# Reshaping a nanobody against a putative pre-16S rRNA nuclease

We begin with a nanobody that rests all three CDR loops against its target, a putative pre-16S rRNA nuclease. Every structure and binding outcome here comes from computation, and nothing has been measured.

The target: MKRYIALDIGDVRIGVARSDIMGIIASPLETINRKKVKSVKRIAEICKENDTNLVVVGIPKSLDGEEKRQAEKVREYIEKLKKEIENLEIIEVDERFSTVIADNILKELNKNGAIEKRKVVDKVAASIILQTYLDMKK

The starting binder: QVQLQESGGGLVQAGGSLRLSCAASGTTDNIFYMGWYRQAPGKERELVAGITVFGRARYADSVKSRFTISRDNAKNTVYLQMNSLKPEDTAVYYCAASTFDNADEYYWGQGTQVTVSS

Predicted structure:
């Protein structure tokens, strides 16, 4: 088993990224709208489609109470995932800055406005989370 | 749409070096990944090396340490430095690219022939 799935779990949207088979490059995969689909079911489908139970999740490390509350929401969501996905292996990564990093990178690359940042920022943030994990494994 | 133009292929003796270039045009700044793939007669197209816009590179085991991929994001150009070439490296080399919108679907170049004589 070589592929990893990564999640950037937000209140409205979940960014999804996937590793290559070699476990080296993280790529943005999709953005799940939690108000339009049953997100836990969609994540289970993604895991099955990629023949994996390895899921990397960004967990904000809190410096204040609001970040603690968001981390609690993410951990509650993880428990829902564990109930639906058999043998799920969760790997937590500090993502305090992944959305900011994604936004800044997209801003620098997007000088001509060709990238619709709002449509890709969540899944790019998920790929940063995943790339961070893949880089640590080495 | 993205158009890819390879250059730098040719005939070289075993042990020699070549540098391939691939320039992307028509892009909307949306390129995430660029890579080199090769296909020898009668074989499947296989990964050689790839690199993301963030600079993270991957290599096939058969070329690791002999080939180096690099990227100039300002020019939307990727390079493959191929050292210590072997006859087994003989193939058509294709440039590939994908975008942030669909990182798994590749645009392909026309290919450039690399021939390594013994």
């Amino acid at each position: 088993m070589k592929r990893y799935i990564a999640l950037d779990i937000g209140d409205v949207r979940i960014g999804v990224a996937r590793s290559d088979i070699m476990g080296i490059i993280a790529s943005p995969l999709e953005t799940i709208n939690r108000k339009k689909v049953k997100s836990v079911k969609r994540i289970a489908e993604i895991c099955k489609e990629n023949d994996t139970n390895l899921v990397v999740v960004g967990i904000p490390k809190s410096l204040d109470g609001e970040e603690k509350r968001q981390a609690e929401k993410v951990r509650e969501y993880i428990e829902k995932l564990k109930k639906e996905i058999e043998n799920l292996e969760i790997i937590e990564v500090d993502e305090r800055f992944s959305t900011v990093i994604a936004d800044n990178i997209l801003k620098e690359l997007n000088k001509n406005g060709a990238i619709e940042k709002r449509k890709v920022v969540d899944k790019v943030a998920a790929s940063i989370i995943l790339q961070t994990y893949l880089d640590m494994k080495k | 749409q993205v158009q890819l133009q390879e250059s730098g292929g040719g005939l070289v003796q075993a042990g020699g070096s070549l540098r391939l270039s691939c320039a992307a045009s028509g892009t909307t700044d949306n390129i995430f990944y660029m890579g080199w793939y090769r296909q020898a007669p009668g074989k499947e197209r296989e990964l050689v090396a790839g690199i993301t816009v963030f600079g993270r590179a991957r290599y096939a085991d058969s070329v690791k340490s002999r080939f180096t991929i690099s990227r100039d994001n300002a020019k939307n150009t990727v390079y493959l430095q191929m050292n210590s070439l072997k006859p087994e490296d003989t193939a058509v080399y294709y440039c590939a690219a994908s975008t942030f919108d669909n990182a798994d679907e590749y645009y392909w170049g026309q290919g450039t022939q690399v021939t390594v004589s013994s």

Numbering runs sequentially along each chain, without an antibody scheme. In CDR1, Phe32 and Tyr33 lie along the target's Ile25 to Pro28 stretch. In CDR2, Phe54 meets target Ile105, while Arg56 and Arg58 pair with target Asp135 and Asp20. In CDR3, Phe100 sits among hydrophobic side chains, and Asp104 pairs with target Arg18. This design is our current lead.

## Variant 1

With Asp101 to Glu and Ala103 to Ser, predicted affinity goes up. The longer Glu101 keeps its backbone hydrogen bond to target Lys123, reaches target Val120 and forms a salt bridge with target Arg118. Ser103 adds a hydrogen bond to the backbone of target Pro28. Either could explain the gain, and both carry forward.

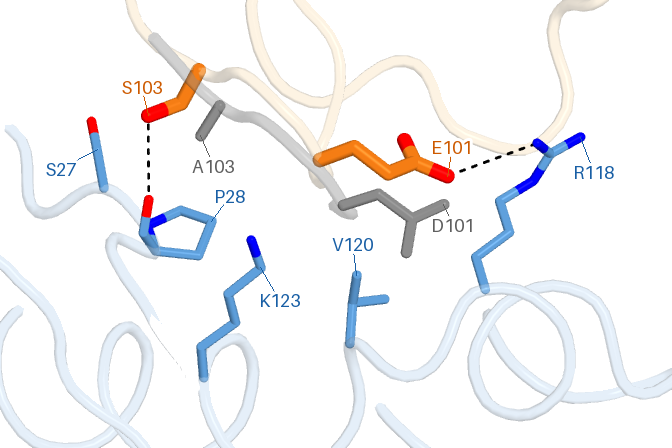
Asp101 to Glu and Ala103 to Ser near target Pro28 and Arg118, with old side chains gray, new ones orange and target residues blue. Throughout, dashed lines are the polar contacts of just the one model drawn; some don't hold up in repeat predictions, and the text doesn't count them.

## Variant 2

In the variant with Asp29 to Phe, Val53 to Ile and Phe100 to Ala, the modelled hold is far weaker. In the lead, Asp29 pairs with target Arg118, and Phe100 covers target Leu109, Val120 and Val124. Removing both charge and ring may cost too much, but no reliable pose emerges.

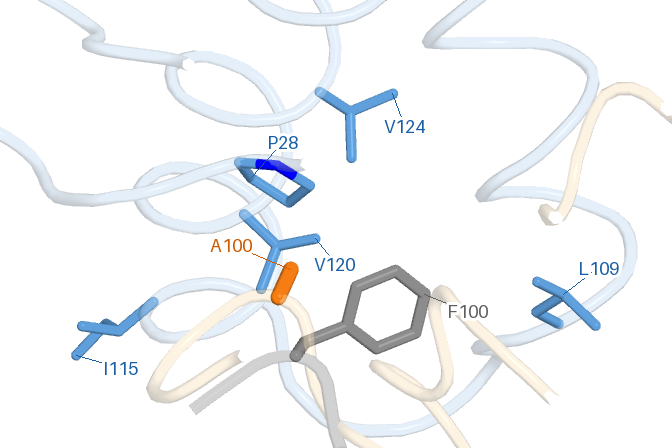
Phe100 to Ala beside target Leu109, Val120 and Val124.

## Variant 3

According to the prediction, Asn30 to Ile, Thr52 to Asn and Val53 to Ile make the binder much worse at holding the target. Asn52 gains hydrogen bonds, and both isoleucines settle against target Leu109. But Phe100 loses that leucine, and Glu101 loses its bond to target Lys123. Perhaps the new side chains compete with Phe100 for room.

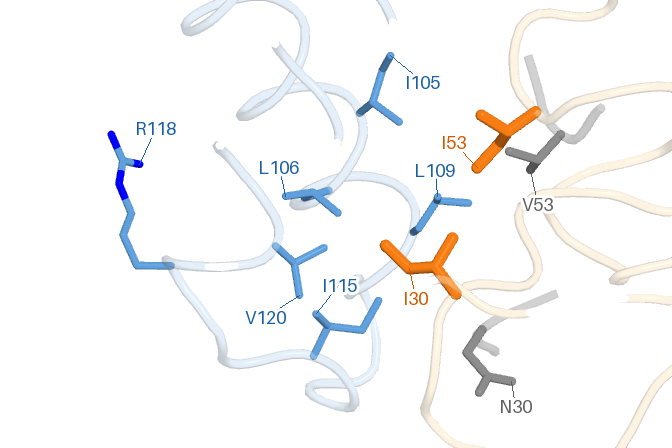
Asn30 to Ile and Val53 to Ile near target Leu106, Leu109 and Ile115.

## Variant 4

For Asn30 to Ile with Arg58 to Ile, computed affinity drops sharply. Ile58 still touches target Ile24 and Ile25 but cannot pair with target Asp20, and the binder shifts. Once again Ile30 reaches target Leu109 while Phe100 loses it, so crowding is a suspect alongside the missing salt bridge.

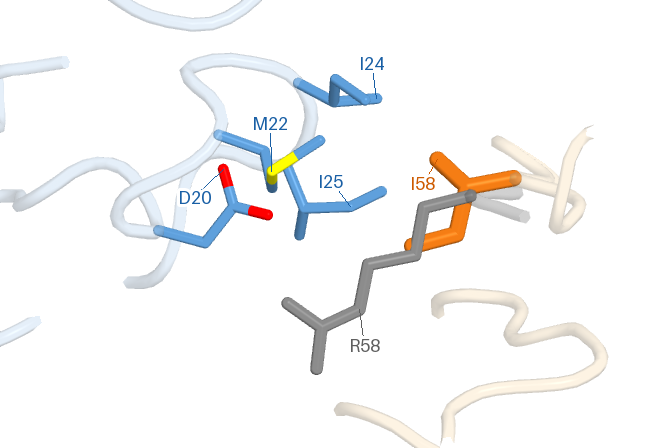
Arg58 to Ile beside target Asp20, Ile24 and Ile25.

## Variant 5

With Asn30 to Asp, Arg58 to Pro and Phe100 to Ile, the expected hold is far weaker. The binder moves and gives up its salt bridge to target Asp20. Ile100 loses target Leu109 and Val124, while Asp30 brings a charge against that leucine, probably a poor match.

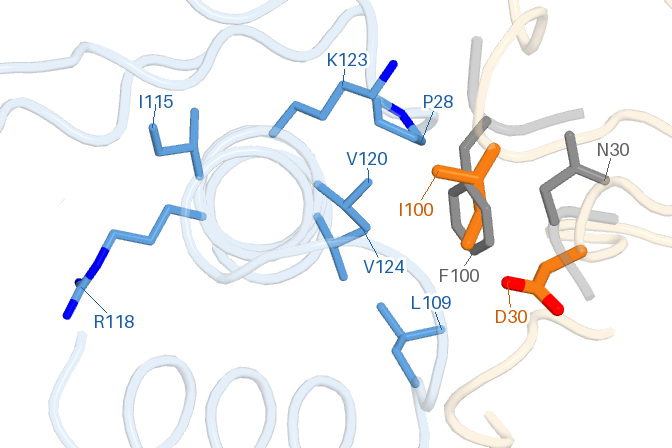
Phe100 to Ile and Asn30 to Asp near target Leu109, Val120 and Val124.

## Variant 6

The prediction has Asn30 to Val, Arg56 to Ile and Arg58 to Asn binding much worse, with no dependable placement. Neither arginine remains to pair with target Asp135 or Asp20, which plausibly leaves CDR2 poorly anchored.

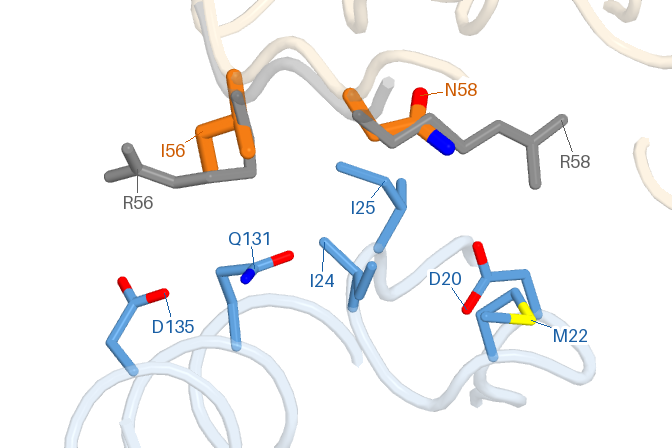
Arg58 to Asn and Arg56 to Ile near target Asp20 and Asp135.

## Variant 7

Asp29 to Leu, Gly50 to Val and Arg56 to Glu send predicted affinity steeply down. The pose is uncertain, so we reason from the lead. Glu56 would face a like charge in target Asp135, and Val50 adds bulk where glycine just grazes target Ile25.

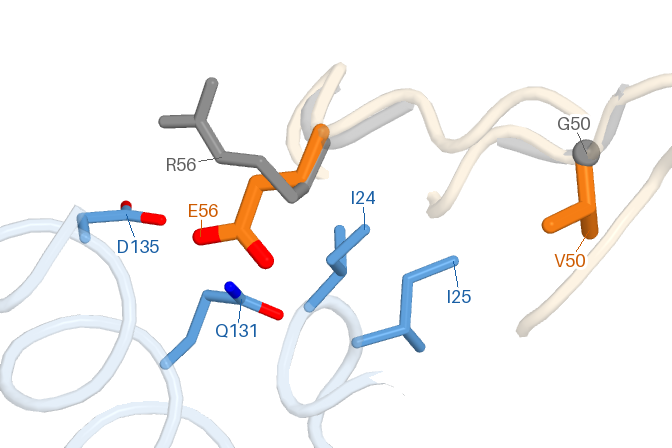
Arg56 to Glu and Gly50 to Val, overlaid on the lead's pose, near target Ile25 and Asp135.

## Variant 8

In the variant with Asp29 to Glu, Thr52 to Ile and Glu101 to Tyr, the computed grip is much weaker. Tyrosine cannot reproduce the salt bridge from Glu101 to target Arg118, but without a trustworthy structure we cannot assign blame.

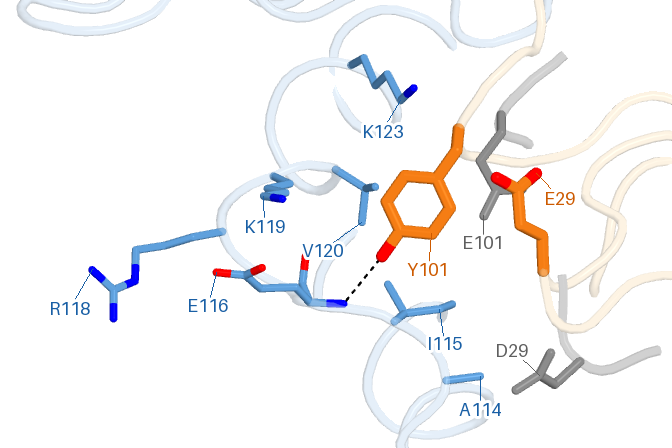
Glu101 to Tyr and Asp29 to Glu near target Arg118 and Val120.

## Variant 9

By prediction, Tyr33 to Val, Arg56 to Phe and Tyr59 to Val make a far poorer binder, and its position is unresolved. The substitutions remove the ring resting on target Ile25 and the charge facing target Asp135; either loss could matter.

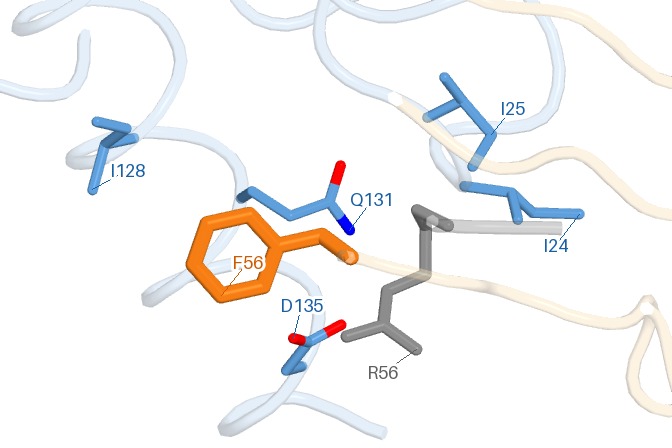
Arg56 to Phe beside target Gln131 and Asp135.

## Variant 10

With Gly50 to Leu, Val53 to Lys and Arg58 to Phe, expected affinity falls a long way, and no convincing complex forms. Leu50 may crowd target Ile25, Lys53 would put a charge near target Leu109, and Phe58 cannot form a salt bridge with target Asp20. Variant 1 remains the current lead.

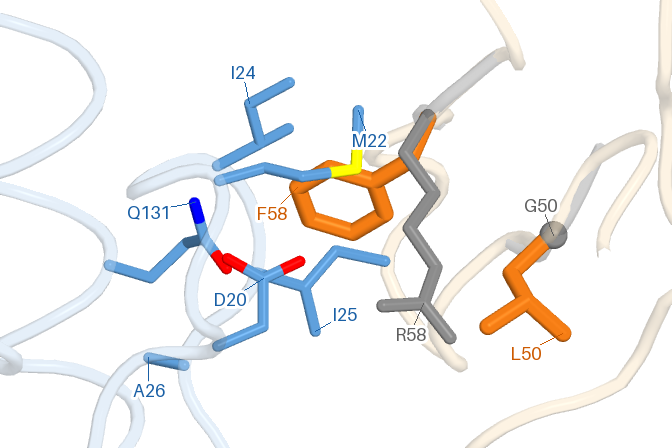
Arg58 to Phe and Gly50 to Leu, overlaid on the lead's pose, near target Asp20 and Ile25.

## Variant 11

In the variant with Thr52 to Asn, Phe100 to Ala and Asp104 to Leu, the modelled hold is stronger. Position 52 trades packing on target Ile25 for hydrogen bonds to the target's Ala26 backbone and Gln131, a role that suits an amide. Position 104 exchanges its salt bridge with target Arg18 for hydrophobic contact with target Leu29.

Ala100 keeps only its backbone bond to target Lys123. But notice that the binder resettles: Asn30 now reaches target Leu106 and Leu109, and Phe32 reaches target Val124. CDR1 seems to take over surface the ring has vacated. Asn52 and Ala100 each appear in an earlier losing variant, so the combination apparently matters. All three substitutions carry forward.

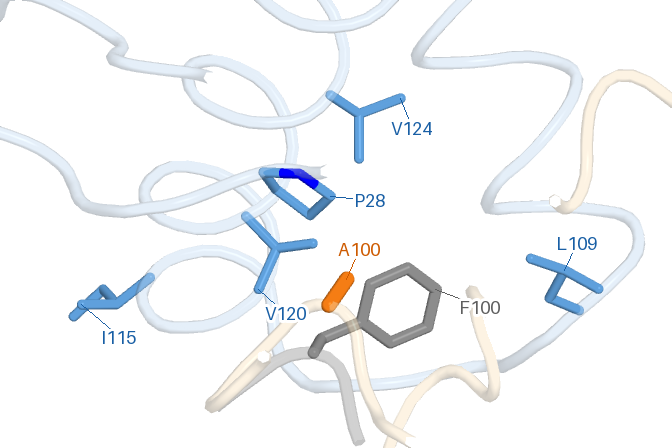
Phe100 to Ala near target Leu109, Ile115 and Val124.

## Variant 12

According to the prediction, Ile31 to Thr, Asn52 to Asp and Phe54 to Tyr greatly weaken binding, leaving no credible pose. Aspartate lacks the hydrogen bond donor that Asn52 can offer the backbone of target Ala26. Tyrosine's hydroxyl may also fit poorly where Phe54 nestles against target Ile105 and Ile128.

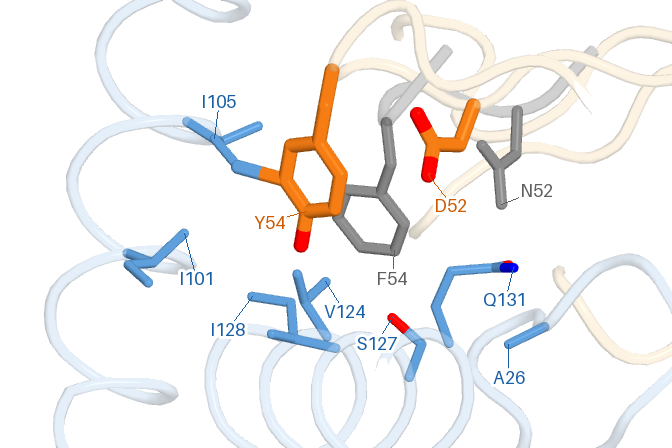
Phe54 to Tyr and Asn52 to Asp near target Ala26, Ile105 and Gln131.

## Variant 13

For Phe32 to Leu with Phe54 to Glu, computed affinity plunges, and the placement is unreliable. In the lead, Phe32 spans target Ser27, Pro28 and Val124, which leucine may fail to cover. Glu54 would bring a charge onto the largely hydrophobic helical surface at target Ile105 and Ile128.

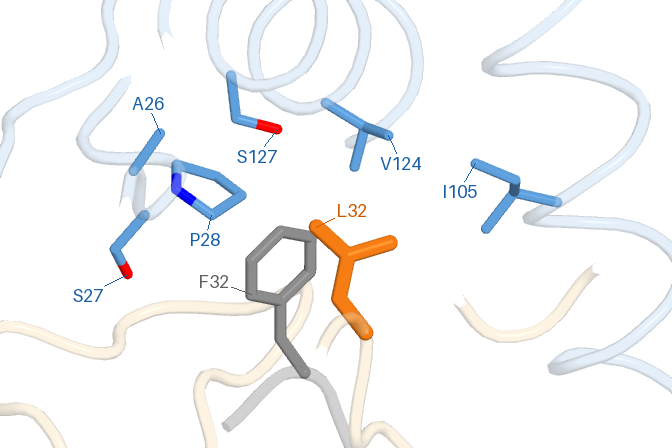
Phe32 to Leu beside target Ser27, Pro28 and Val124.

## Variant 14

With Asp29 to Phe, Asn30 to Ile and Val53 to Ile, the predicted hold is stronger. Position 30 moves from target Leu106 and Leu109 to target Ile115, a good hydrophobic match. Ile53 keeps target Leu109 but leaves target Ile105, and Phe32 gains target Ser127. Position 29 makes no lasting contact before or after.

Recall that both isoleucines fare badly in variant 3, alongside Phe100. The smaller Ala100 may now leave them room, although positions 29 and 104 differ too. This becomes the current lead.

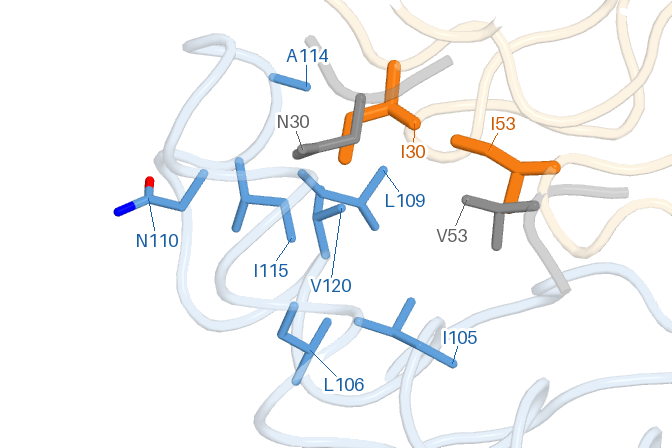
Asn30 to Ile and Val53 to Ile near target Leu109 and Ile115.

## Variant 15

The prediction makes Asn52 to Ser, Arg58 to Ile and Ala100 to Ile much worse at holding the target. The short Ser52 loses the hydrogen bonds to target Ala26 and Gln131, and Ile58 loses the salt bridge to target Asp20. Ile100 gains target Val120 and Val124, but Glu101 loses its contact with the former. The added packing apparently cannot compensate.

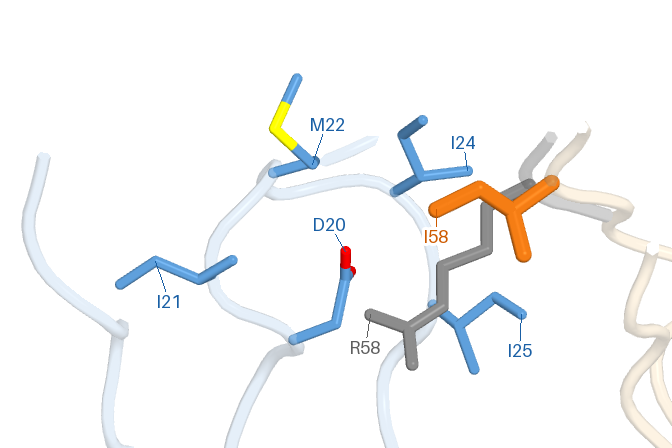
Arg58 to Ile near target Asp20, Met22 and Ile24.

## Variant 16

Ile30 to Val, Tyr33 to Arg and Glu101 to Trp take modelled affinity far down. With no clear pose, we can only suspect that charged Arg33 suits target Ile25 poorly, or that tryptophan is too bulky beside target Val120.

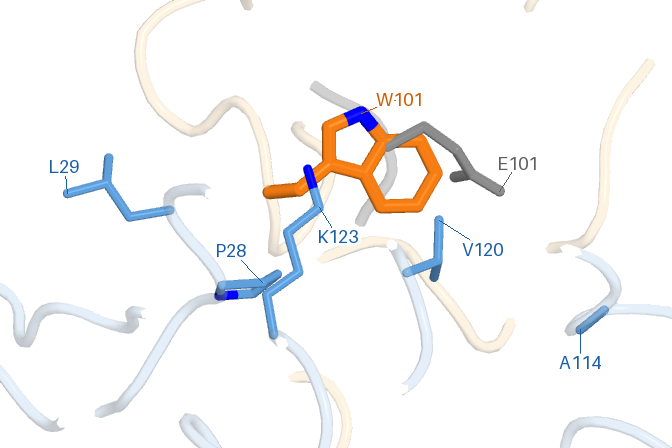
Glu101 to Trp, overlaid on the lead's pose, near target Val120 and Lys123.

## Variant 17

In the variant with Arg58 to Ile and Ser103 to Thr, the expected hold is about the same. The salt bridge to target Asp20 goes, as does Ala100's bond to target Lys123. Thr103 keeps the hydrogen bond to target Pro28 and adds packing there and on target Ser27. Arg58 therefore looks replaceable here, though threonine may be offsetting a loss. We keep the current lead.

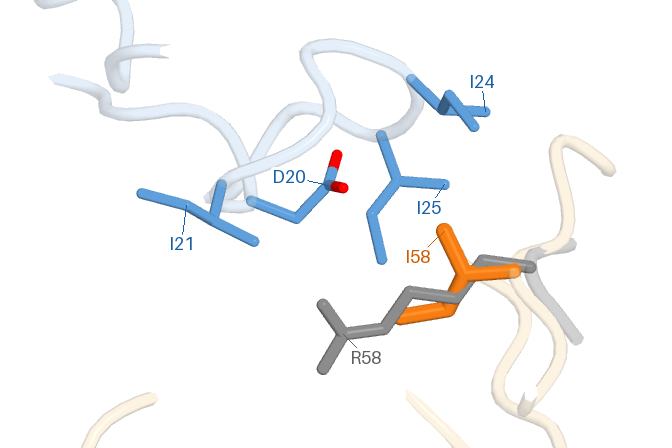
Arg58 to Ile beside target Asp20, Ile24 and Ile25.

## What this target wants

The best design is variant 14, which also carries the substitutions from variants 1 and 11. It is predicted to bind far better than the start, with a confidently modelled interface.

Its sequence: QVQLQESGGGLVQAGGSLRLSCAASGTTFIIFYMGWYRQAPGKERELVAGINIFGRARYADSVKSRFTISRDNAKNTVYLQMNSLKPEDTAVYYCAASTAENSLEYYWGQGTQVTVSS

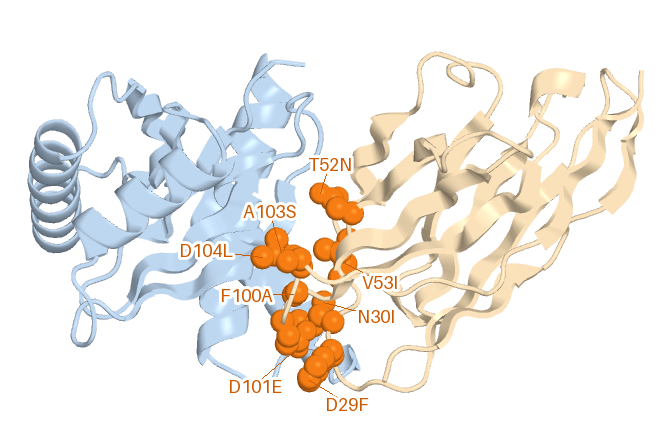
The final complex, with the target pale blue, the binder pale orange and side chains that differ from the start as orange spheres.

The predictions favor aromatic side chains at the center: Phe32 between target Pro28 and Val124, Tyr33 on target Ile25, and Phe54 against target Ile105 and Ile128. Around them, aliphatic Ile30, Ile53 and Leu104 meet target Ile115, Leu109 and Leu29, respectively.

They also favor hydrogen bond donors at binder positions 52 and 103, facing the target's strand backbone, while the backbones of Ala100 and Glu101 engage target Lys123. Arg56 and Arg58 complement the target's aspartates. Every variant replacing Arg56 fares badly, whereas position 58 accepts isoleucine in one setting.

The predictions discourage putting charges on hydrophobic patches, stripping the central rings, enlarging Gly50, and pairing Ile30 with a bulky residue at 100. Because every variant changes several residues at once, these preferences are inferences from combinations, and a substitution's value can depend on its neighbors.